Mutating a nanobody against a phage-related protein from Bacillota

The target, a phage-related protein (possibly just one domain of it): MNLPEVKEWLRIDGNDEDSTLDMLIGASQDFLRNSTGYEYEESNNLAKMYCLVLITDWYENRELIGEKPSDKIRLTIQSIATQLKYSYGGDD

The starting design, a nanobody of 124 residues: QVQLQESGGGLVQAGGSLRLSCAASGRTSSIILMGWFRQAPGKEREFVAAILIRIGLTYDADSVKGRFAISRDNAKNTVYLQMNSLKPEDTAVYYCAALALESDGGLLQLNDYWGQGTQVTVSS

The predicted pose of the binder on its target:
Amino acid sequence: MNLPEVKEWLRIDGNDEDSTLDMLIGASQDFLRNSTGYEYEESNNLAKMYCLVLITDWYENRELIGEKPSDKIRLTIQSIATQLKYSYGGDD
Amino acid sequence: QVQLQESGGGLVQAGGSLRLSCAASGRTSSIILMGWFRQAPGKEREFVAAILIRIGLTYDADSVKGRFAISRDNAKNTVYLQMNSLKPEDTAVYYCAALALESDGGLLQLNDYWGQGTQVTVSS
Repeated sequence: MNLPEVKEWLRIDGNDEDSTLDMLIGASQDFLRNSTGYEYEESNNLAKMYCLVLITDWYENRELIGEKPSDKIRLTIQSIATQLKYSYGGDD
Repeated sequence: QVQLQESGGGLVQAGGSLRLSCAASGRTSSIILMGWFRQAPGKEREFVAAILIRIGLTYDADSVKGRFAISRDNAKNTVYLQMNSLKPEDTAVYYCAALALESDGGLLQLNDYWGQGTQVTVSS
């Protein structure tokens, strides 16, 4: 995923937050790898969904970047992570 | 602040089709993702399909890929699960779920919402 996609997703105009959004993209892909074992690929729509939900959560709560998702969305996010692990997840 | 109502479940013969609907009401403009989960008796809840409401990106689980398709009608705040080539192992309660980005005391937060479920039974 790229910066324009994330800006469209978050409905952000302008370029003032570009470096923050670039960091969030990278952090989300790192978190995906660390939590599921799956290395992000643009062709995997579930991985993109996972990363975009994380970016949304962290964009709204910036002190939590790289932290586990909030309790209020834990069931949905954990279900997506579990599917990624079982379908695509790497070994160790 | 978001309510989800599933419909379209029922009894169907193997090889048949059903279309599930999930109508959202309340603060539907806050919804960013909707999806379907299912749970068969004695099994863990399984992720089936999801759609990102804002951009239309879809995913179908490998167990249903090619047979099930999620779609949306944003004007009706409804998502659909078209289920084709049904098998007895598709028998489950199907739950609709949504993630909504909501304001709570001036802070935006993501919240989960779930429907009550609809039974799908596929007989051989």

The site was mostly helical. The nanobody's CDR1 and CDR2 covered a hydrophobic patch around target Trp9 and Met49, while CDR3 ran past target Val53, Asp57 and Glu60 toward Lys72 and Thr76. Framework residues lay against target Leu46, Leu75, Ser79 and Gln83. Numbering is sequential along each chain and follows no antibody scheme.

All structures and outcomes here are computational predictions, and none comes from an assay. Each design was made from, and compared with, the best one so far, called the reference. Every mutation is in the nanobody.

Design 1. With isoleucine 32 to threonine, leucine 52 to valine and glutamine 109 to glutamate, predicted affinity was lower than for the starting design. Ile32 in CDR1 and Leu52 in CDR2 had both rested on target Trp9, with Leu52 also reaching target Met49, while Gln109 only grazed target Lys72. The variant could not be placed reliably. Smaller side chains may have left the tryptophan poorly covered, though no single mutation can be blamed.

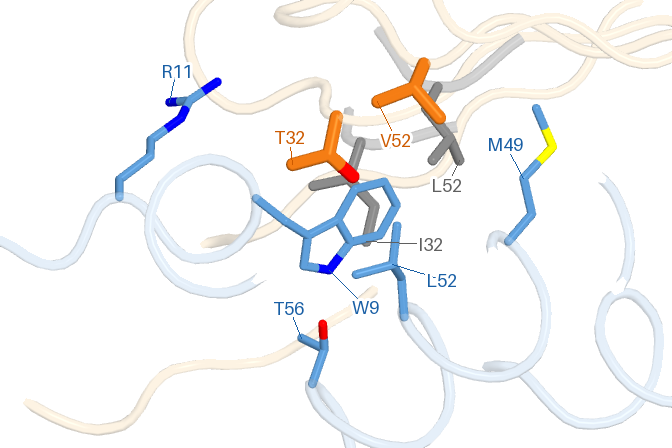
Leucine 52 to valine and isoleucine 32 to threonine near target Trp9 and Met49, with old side chains in gray, new ones in orange and target residues in blue. These views use one predicted model apiece and draw its polar contacts as dashes; the description keeps to bonds found in a majority of the models.

Design 2. Leucine 57 to lysine, paired with tyrosine 59 to phenylalanine, ranked lower. In CDR2, Leu57 had lain against target Asn45, Lys48 and Met49, and Tyr59 against target Leu46 and Met49. No dependable pose emerged. A positive charge next to the target's Lys48 is one possible cause, and the missing tyrosine hydroxyl is another.

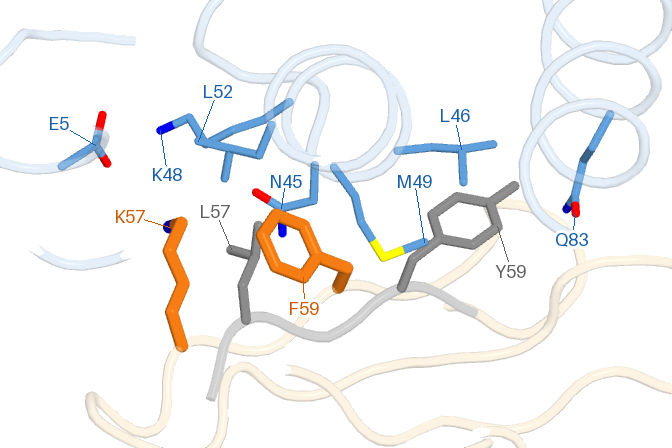
Tyrosine 59 to phenylalanine and leucine 57 to lysine beside target Leu46, Lys48 and Met49.

Design 3. This design combined leucine 52 to isoleucine, leucine 108 to lysine and leucine 110 to tyrosine, and was expected to be a much weaker binder. The CDR3 residues Leu108 and Leu110 had touched target Glu60 and Asp57, respectively. Lysine would seem to suit that acidic surface, so the altered branching at 52 or the bulky ring at 110 may have been the problem. The complex was too uncertain to tell.

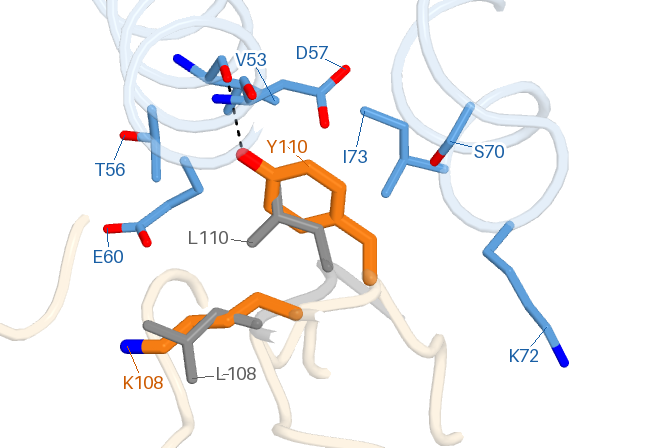
Leucine 110 to tyrosine and leucine 108 to lysine near target Asp57 and Glu60.

Design 4. Leucine 52 to arginine, leucine 57 to tyrosine and leucine 101 to phenylalanine together gave a far lower predicted affinity. Leu52 and Leu57 had shared target Met49, and Leu101 in CDR3 had sat on target Thr56 and Glu60. The model found no convincing arrangement. All the replacements were larger, and arginine brought a charge to a hydrophobic patch, so crowding or charge burial could be responsible.

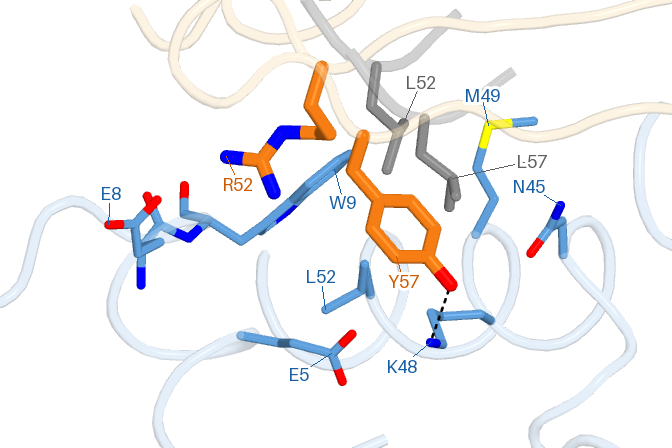
Leucine 52 to arginine and leucine 57 to tyrosine around target Trp9, Lys48 and Met49.

Design 5. Isoleucine 32 to arginine, on its own, ranked lower. Isoleucine had offered a compact nonpolar surface to target Trp9, and with arginine the pose became uncertain. Arginine can stack on tryptophan, but its long side chain and broad charged tip apparently suited this spot less well.

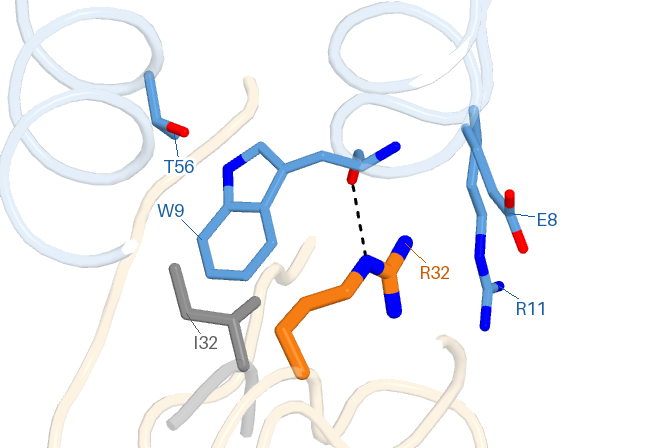
Isoleucine 32 to arginine beside target Trp9 and Arg11.

Design 6. The single mutation leucine 99 to isoleucine was expected to make a stronger binder. Leu99 in CDR3 had packed against target Val53, and isoleucine kept that contact while adding target Thr76. The two side chains have the same size, so moving the branch closer to the backbone probably gave a better fit between those residues. This became the reference.

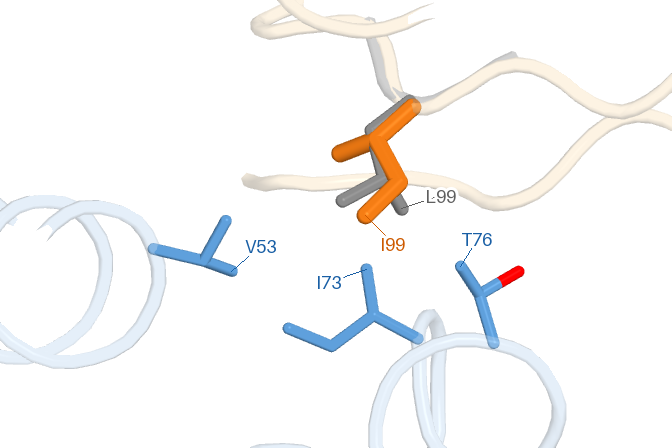
Leucine 99 to isoleucine among target Val53, Ile73 and Thr76.

Design 7. Isoleucine 51 to leucine with leucine 52 to valine ranked far lower. Ile51 had only brushed target Met49, whereas Leu52 had spanned target Trp9 and Met49. As in design 1, a variant with Val52 had no trustworthy pose. Valine may be too short to bridge the two, although a change at 51 could also have disturbed CDR2.

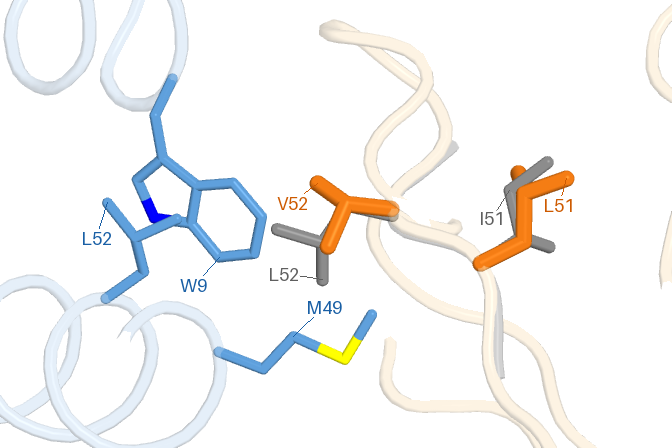
Leucine 52 to valine and isoleucine 51 to leucine near target Trp9 and Met49.

Design 8. Predicted affinity was much lower for leucine 52 to phenylalanine plus isoleucine 99 to aspartate. Both original residues had made nonpolar contacts, Leu52 with target Trp9 and Met49 and Ile99 with target Val53 and Thr76. The new contacts could not be determined. A carboxylate against valine would be costly to bury, and phenylalanine may have overfilled the leucine's space.

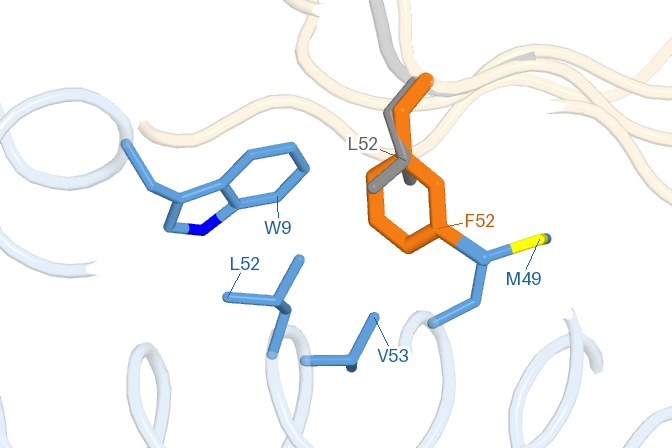
Leucine 52 to phenylalanine near target Trp9, Met49 and Val53.

Design 9. Isoleucine 32 to leucine ranked about level with the reference. Leucine lay on target Trp9 just as isoleucine had, suggesting that this position accepted either branching pattern. The reference kept Ile32.

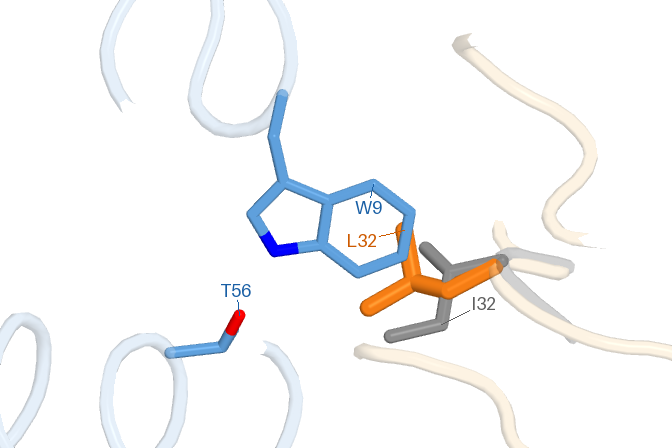
Isoleucine 32 to leucine beside target Trp9 and Thr56.

Design 10. Combining isoleucine 32 to leucine, isoleucine 53 to leucine and leucine 108 to arginine gave a higher predicted affinity. Arg108 kept the leucine's packing on target Glu60 and added a salt bridge to it, and nanobody Leu101 regained its own contact with that glutamate. Leu32 had been neutral alone, and position 53 made no lasting target contact before or after. The salt bridge is therefore the likeliest explanation, though it was not tested separately. All three mutations were carried forward.

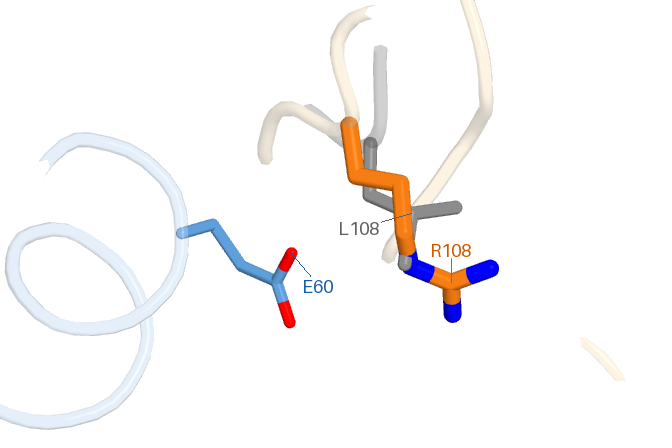
Leucine 108 to arginine next to target Glu60.

Design 11. Leucine 32 to methionine together with leucine 33 to arginine was expected to be a far weaker binder. In CDR1, Leu32 had covered target Trp9, and Leu33 had lightly touched target Val53. No reliable complex was obtained. Methionine is a fairly mild substitution, so a large charged residue near the target's valine is the more plausible cause.

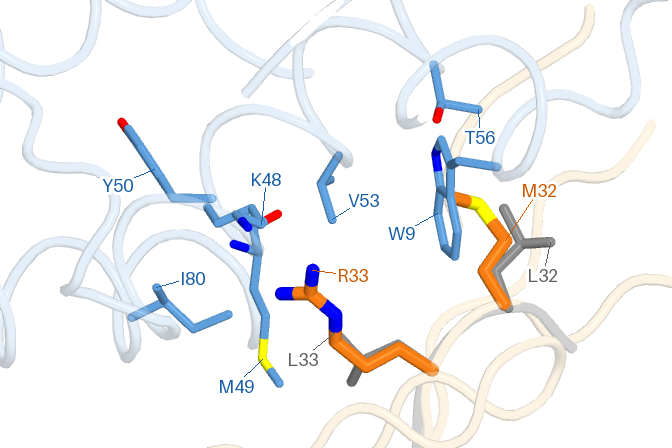
Leucine 33 to arginine and leucine 32 to methionine, overlaid on the reference's pose near target Trp9, Met49 and Val53.

Design 12. Leucine 32 to isoleucine and arginine 54 to serine ranked lower as a pair. Ile32 still rested on target Trp9. Arg54 in CDR2 had hydrogen bonded to the backbone of target Trp9 and packed against both that residue and target Arg11, but serine hardly reached either. Since the swap at 32 had been neutral in design 9, losing the arginine probably explains the drop. Its contacts seem to have outweighed any repulsion from the target's Arg11.

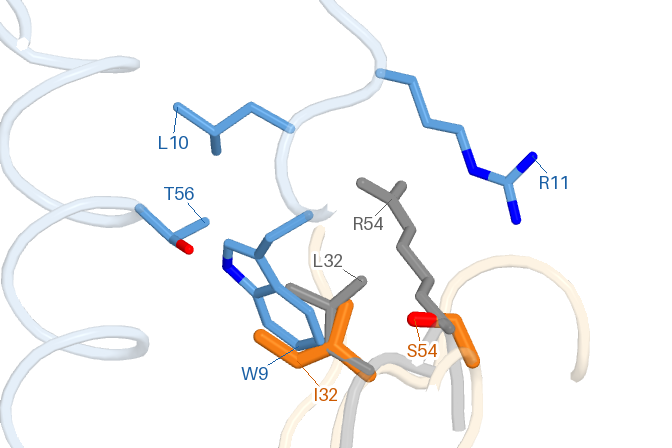
Arginine 54 to serine and leucine 32 to isoleucine near target Trp9 and Arg11.

Design 13. Aspartate 112 to phenylalanine made predicted affinity far lower. Asp112 in CDR3 had hydrogen bonded to both the backbone and side chain of target Thr76, touched target Ile73 and paired its own backbone with that of target Lys72. With phenylalanine, the pose was no longer well defined. The ring cannot replace a carboxylate's hydrogen bonds, which probably helped anchor this end of CDR3.

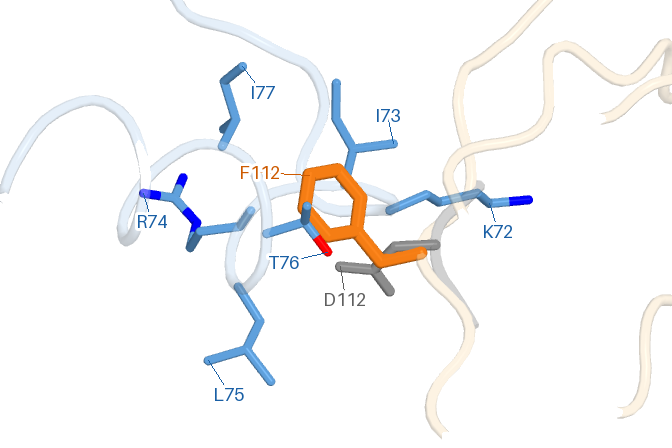
Aspartate 112 to phenylalanine, overlaid on the reference's pose near target Lys72, Ile73 and Thr76.

Design 14. Methionine 34 to valine plus aspartate 112 to glutamate ranked higher. Glu112 kept the aspartate's hydrogen bonds, added one to the backbone of target Leu75, and packed against target Lys72, Ile73 and Leu75. Elsewhere in the nanobody, Arg45 gained a hydrogen bond to target Ser79 and Leu101 contacted target Thr56. Glutamate's extra methylene probably let it reach the exposed backbone at the start of the helix. Position 34 had no stable target contact, but an indirect contribution from valine remains possible. Both mutations entered the reference.

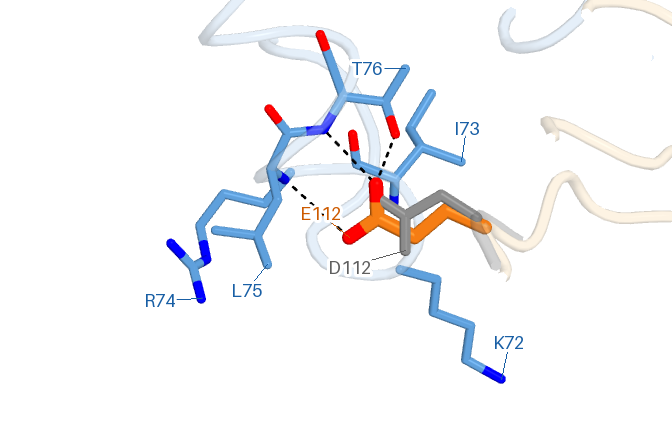
Aspartate 112 to glutamate beside target Lys72, Leu75 and Thr76.

Design 15. Glycine 56 to alanine and glutamate 102 to aspartate left predicted affinity essentially unchanged. Neither position engaged the target consistently in either form. Nanobody Asn111 picked up a contact with target Lys72, while Leu101 lost its contact with target Thr56. Neither mutation was kept.

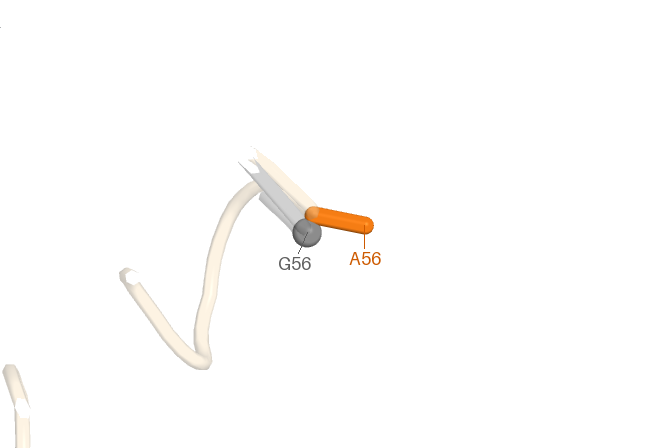
Glycine 56 to alanine, with no target residue close enough to be drawn.

Design 16. With aspartate 104 to tyrosine and glutamine 109 to glutamate, the design ranked about the same. In the reference, Asp104 had formed a salt bridge with target Lys72, and Gln109 had hydrogen bonded to it. Tyr104 made no persistent contact, but Glu109 took over the salt bridge. The lysine thus still had an acidic partner in CDR3, which may explain the even result. The reference stayed as it was.

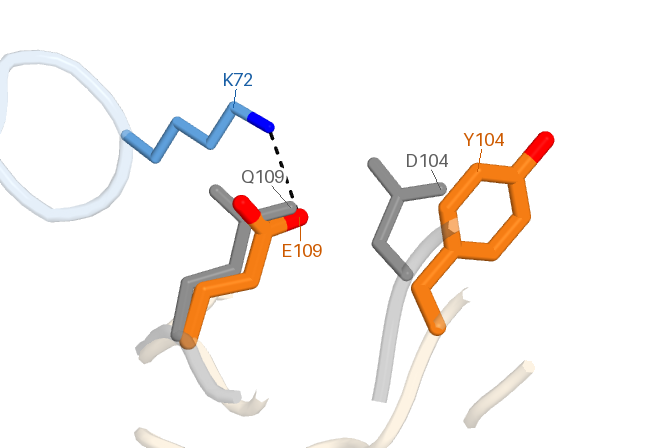
Glutamine 109 to glutamate and aspartate 104 to tyrosine around target Lys72.

Design 17. Arginine 54 to leucine with isoleucine 55 to aspartate was expected to be a much weaker binder. Leu54 touched target Glu8 and Trp9 but lacked the arginine's hydrogen bond to the Trp9 backbone. Ile55 had packed on those same target residues, whereas Asp55 made no lasting contact, perhaps because Glu8 repelled it. Nanobody Leu57 and Tyr59 also lost target Met49, and Arg45 lost its bond to target Ser79. A new contact between nanobody Leu33 and target Met49 apparently did not compensate.

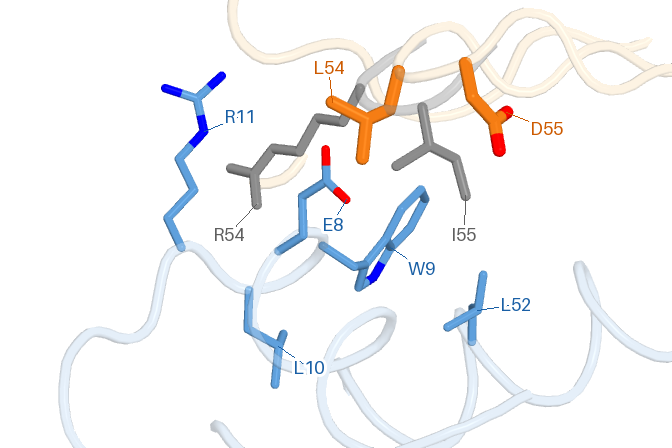
Arginine 54 to leucine and isoleucine 55 to aspartate near target Glu8, Trp9 and Arg11.

Design 18. Leucine 32 to lysine and tyrosine 59 to valine gave a lower predicted affinity. Lys32 packed on target Trp9 and Thr56 and hydrogen bonded to the Trp9 backbone, while nanobody Arg54 lost its hold on that tryptophan, so the two may have competed. Val59 kept target Leu46 and Met49 and added target Asn45, but could not make the tyrosine's hydrogen bond to target Tyr88. Nanobody Leu33 and Phe47 gained contacts with target Met49, and Phe47's backbone replaced Arg45 in bonding to target Ser79. Either mutation could have driven this rearrangement.

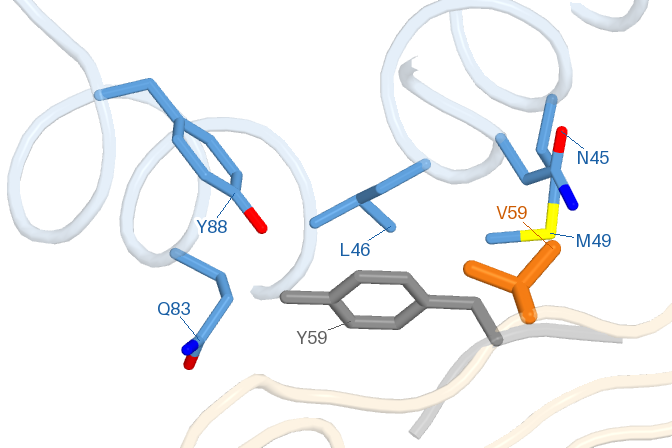
Tyrosine 59 to valine near target Leu46, Met49 and Tyr88.

Design 19. Leucine 101 to valine alongside arginine 108 to lysine ranked lower. Leu101 had covered target Thr56 and Glu60, but the shorter valine only skimmed Glu60. Lys108 still touched that glutamate without forming the salt bridge, and nanobody Arg45 lost its bond to target Ser79. Both mutations thinned the contacts around the same target residue, so their effects cannot be separated.

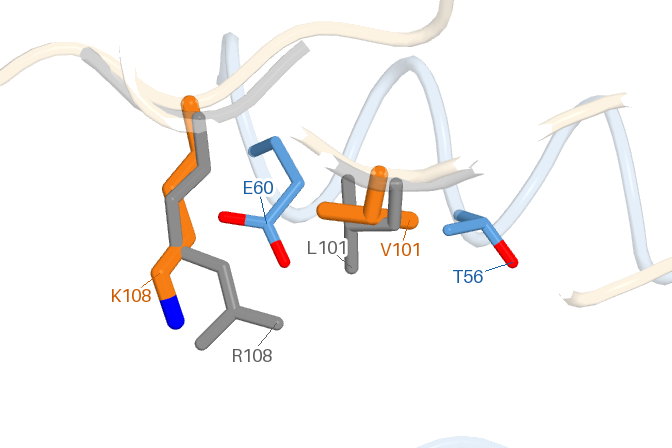
Arginine 108 to lysine and leucine 101 to valine near target Thr56 and Glu60.

The best design overall was design 14, which ranked far higher than the start and had a confidently predicted interface. It carried isoleucine 32 to leucine, methionine 34 to valine, isoleucine 53 to leucine, leucine 99 to isoleucine, leucine 108 to arginine and aspartate 112 to glutamate.

Its sequence: QVQLQESGGGLVQAGGSLRLSCAASGRTSSILLVGWFRQAPGKEREFVAAILLRIGLTYDADSVKGRFAISRDNAKNTVYLQMNSLKPEDTAVYYCAAIALESDGGLRQLNEYWGQGTQVTVSS

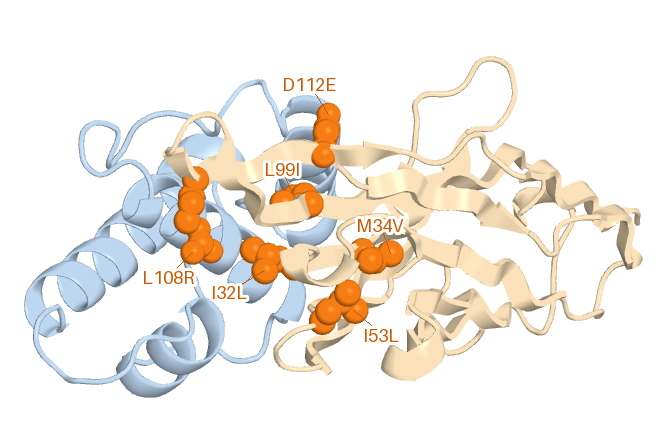
The whole final complex, with the target in pale blue, the nanobody in pale orange and the side chains that differ from the start as orange spheres.

So what does this target want from a binder? Around target Trp9 and Met49, the predictions favor medium-sized aliphatic side chains: leucine or isoleucine at nanobody position 32, with Leu52, Ile55 and Leu57 retained. Every design that replaced Leu52 ranked lower, though each carried other mutations too. At the edges of this patch, they favor keeping nanobody Arg54 for the backbone of target Trp9 and Tyr59 for target Tyr88.

In CDR3, the predictions favor Ile99 against target Val53 and Thr76, Leu101 over target Thr56 and Glu60, and Arg108 as the partner for Glu60. Target Lys72 appears to accept an acid from either position 104 or 109. Position 112 seems to need a carboxylate for the backbone of target Leu75 and Thr76, with glutamate in the best design. Framework Phe37, Arg45, Phe47 and Trp114 completed the interface but were never varied.

The predictions argue against putting charges into the hydrophobic contacts, shortening the side chains that reach target Trp9 or Glu60, and placing an aromatic ring at 112. They favor small adjustments of shape and reach, with charged groups placed where the target offers a polar partner.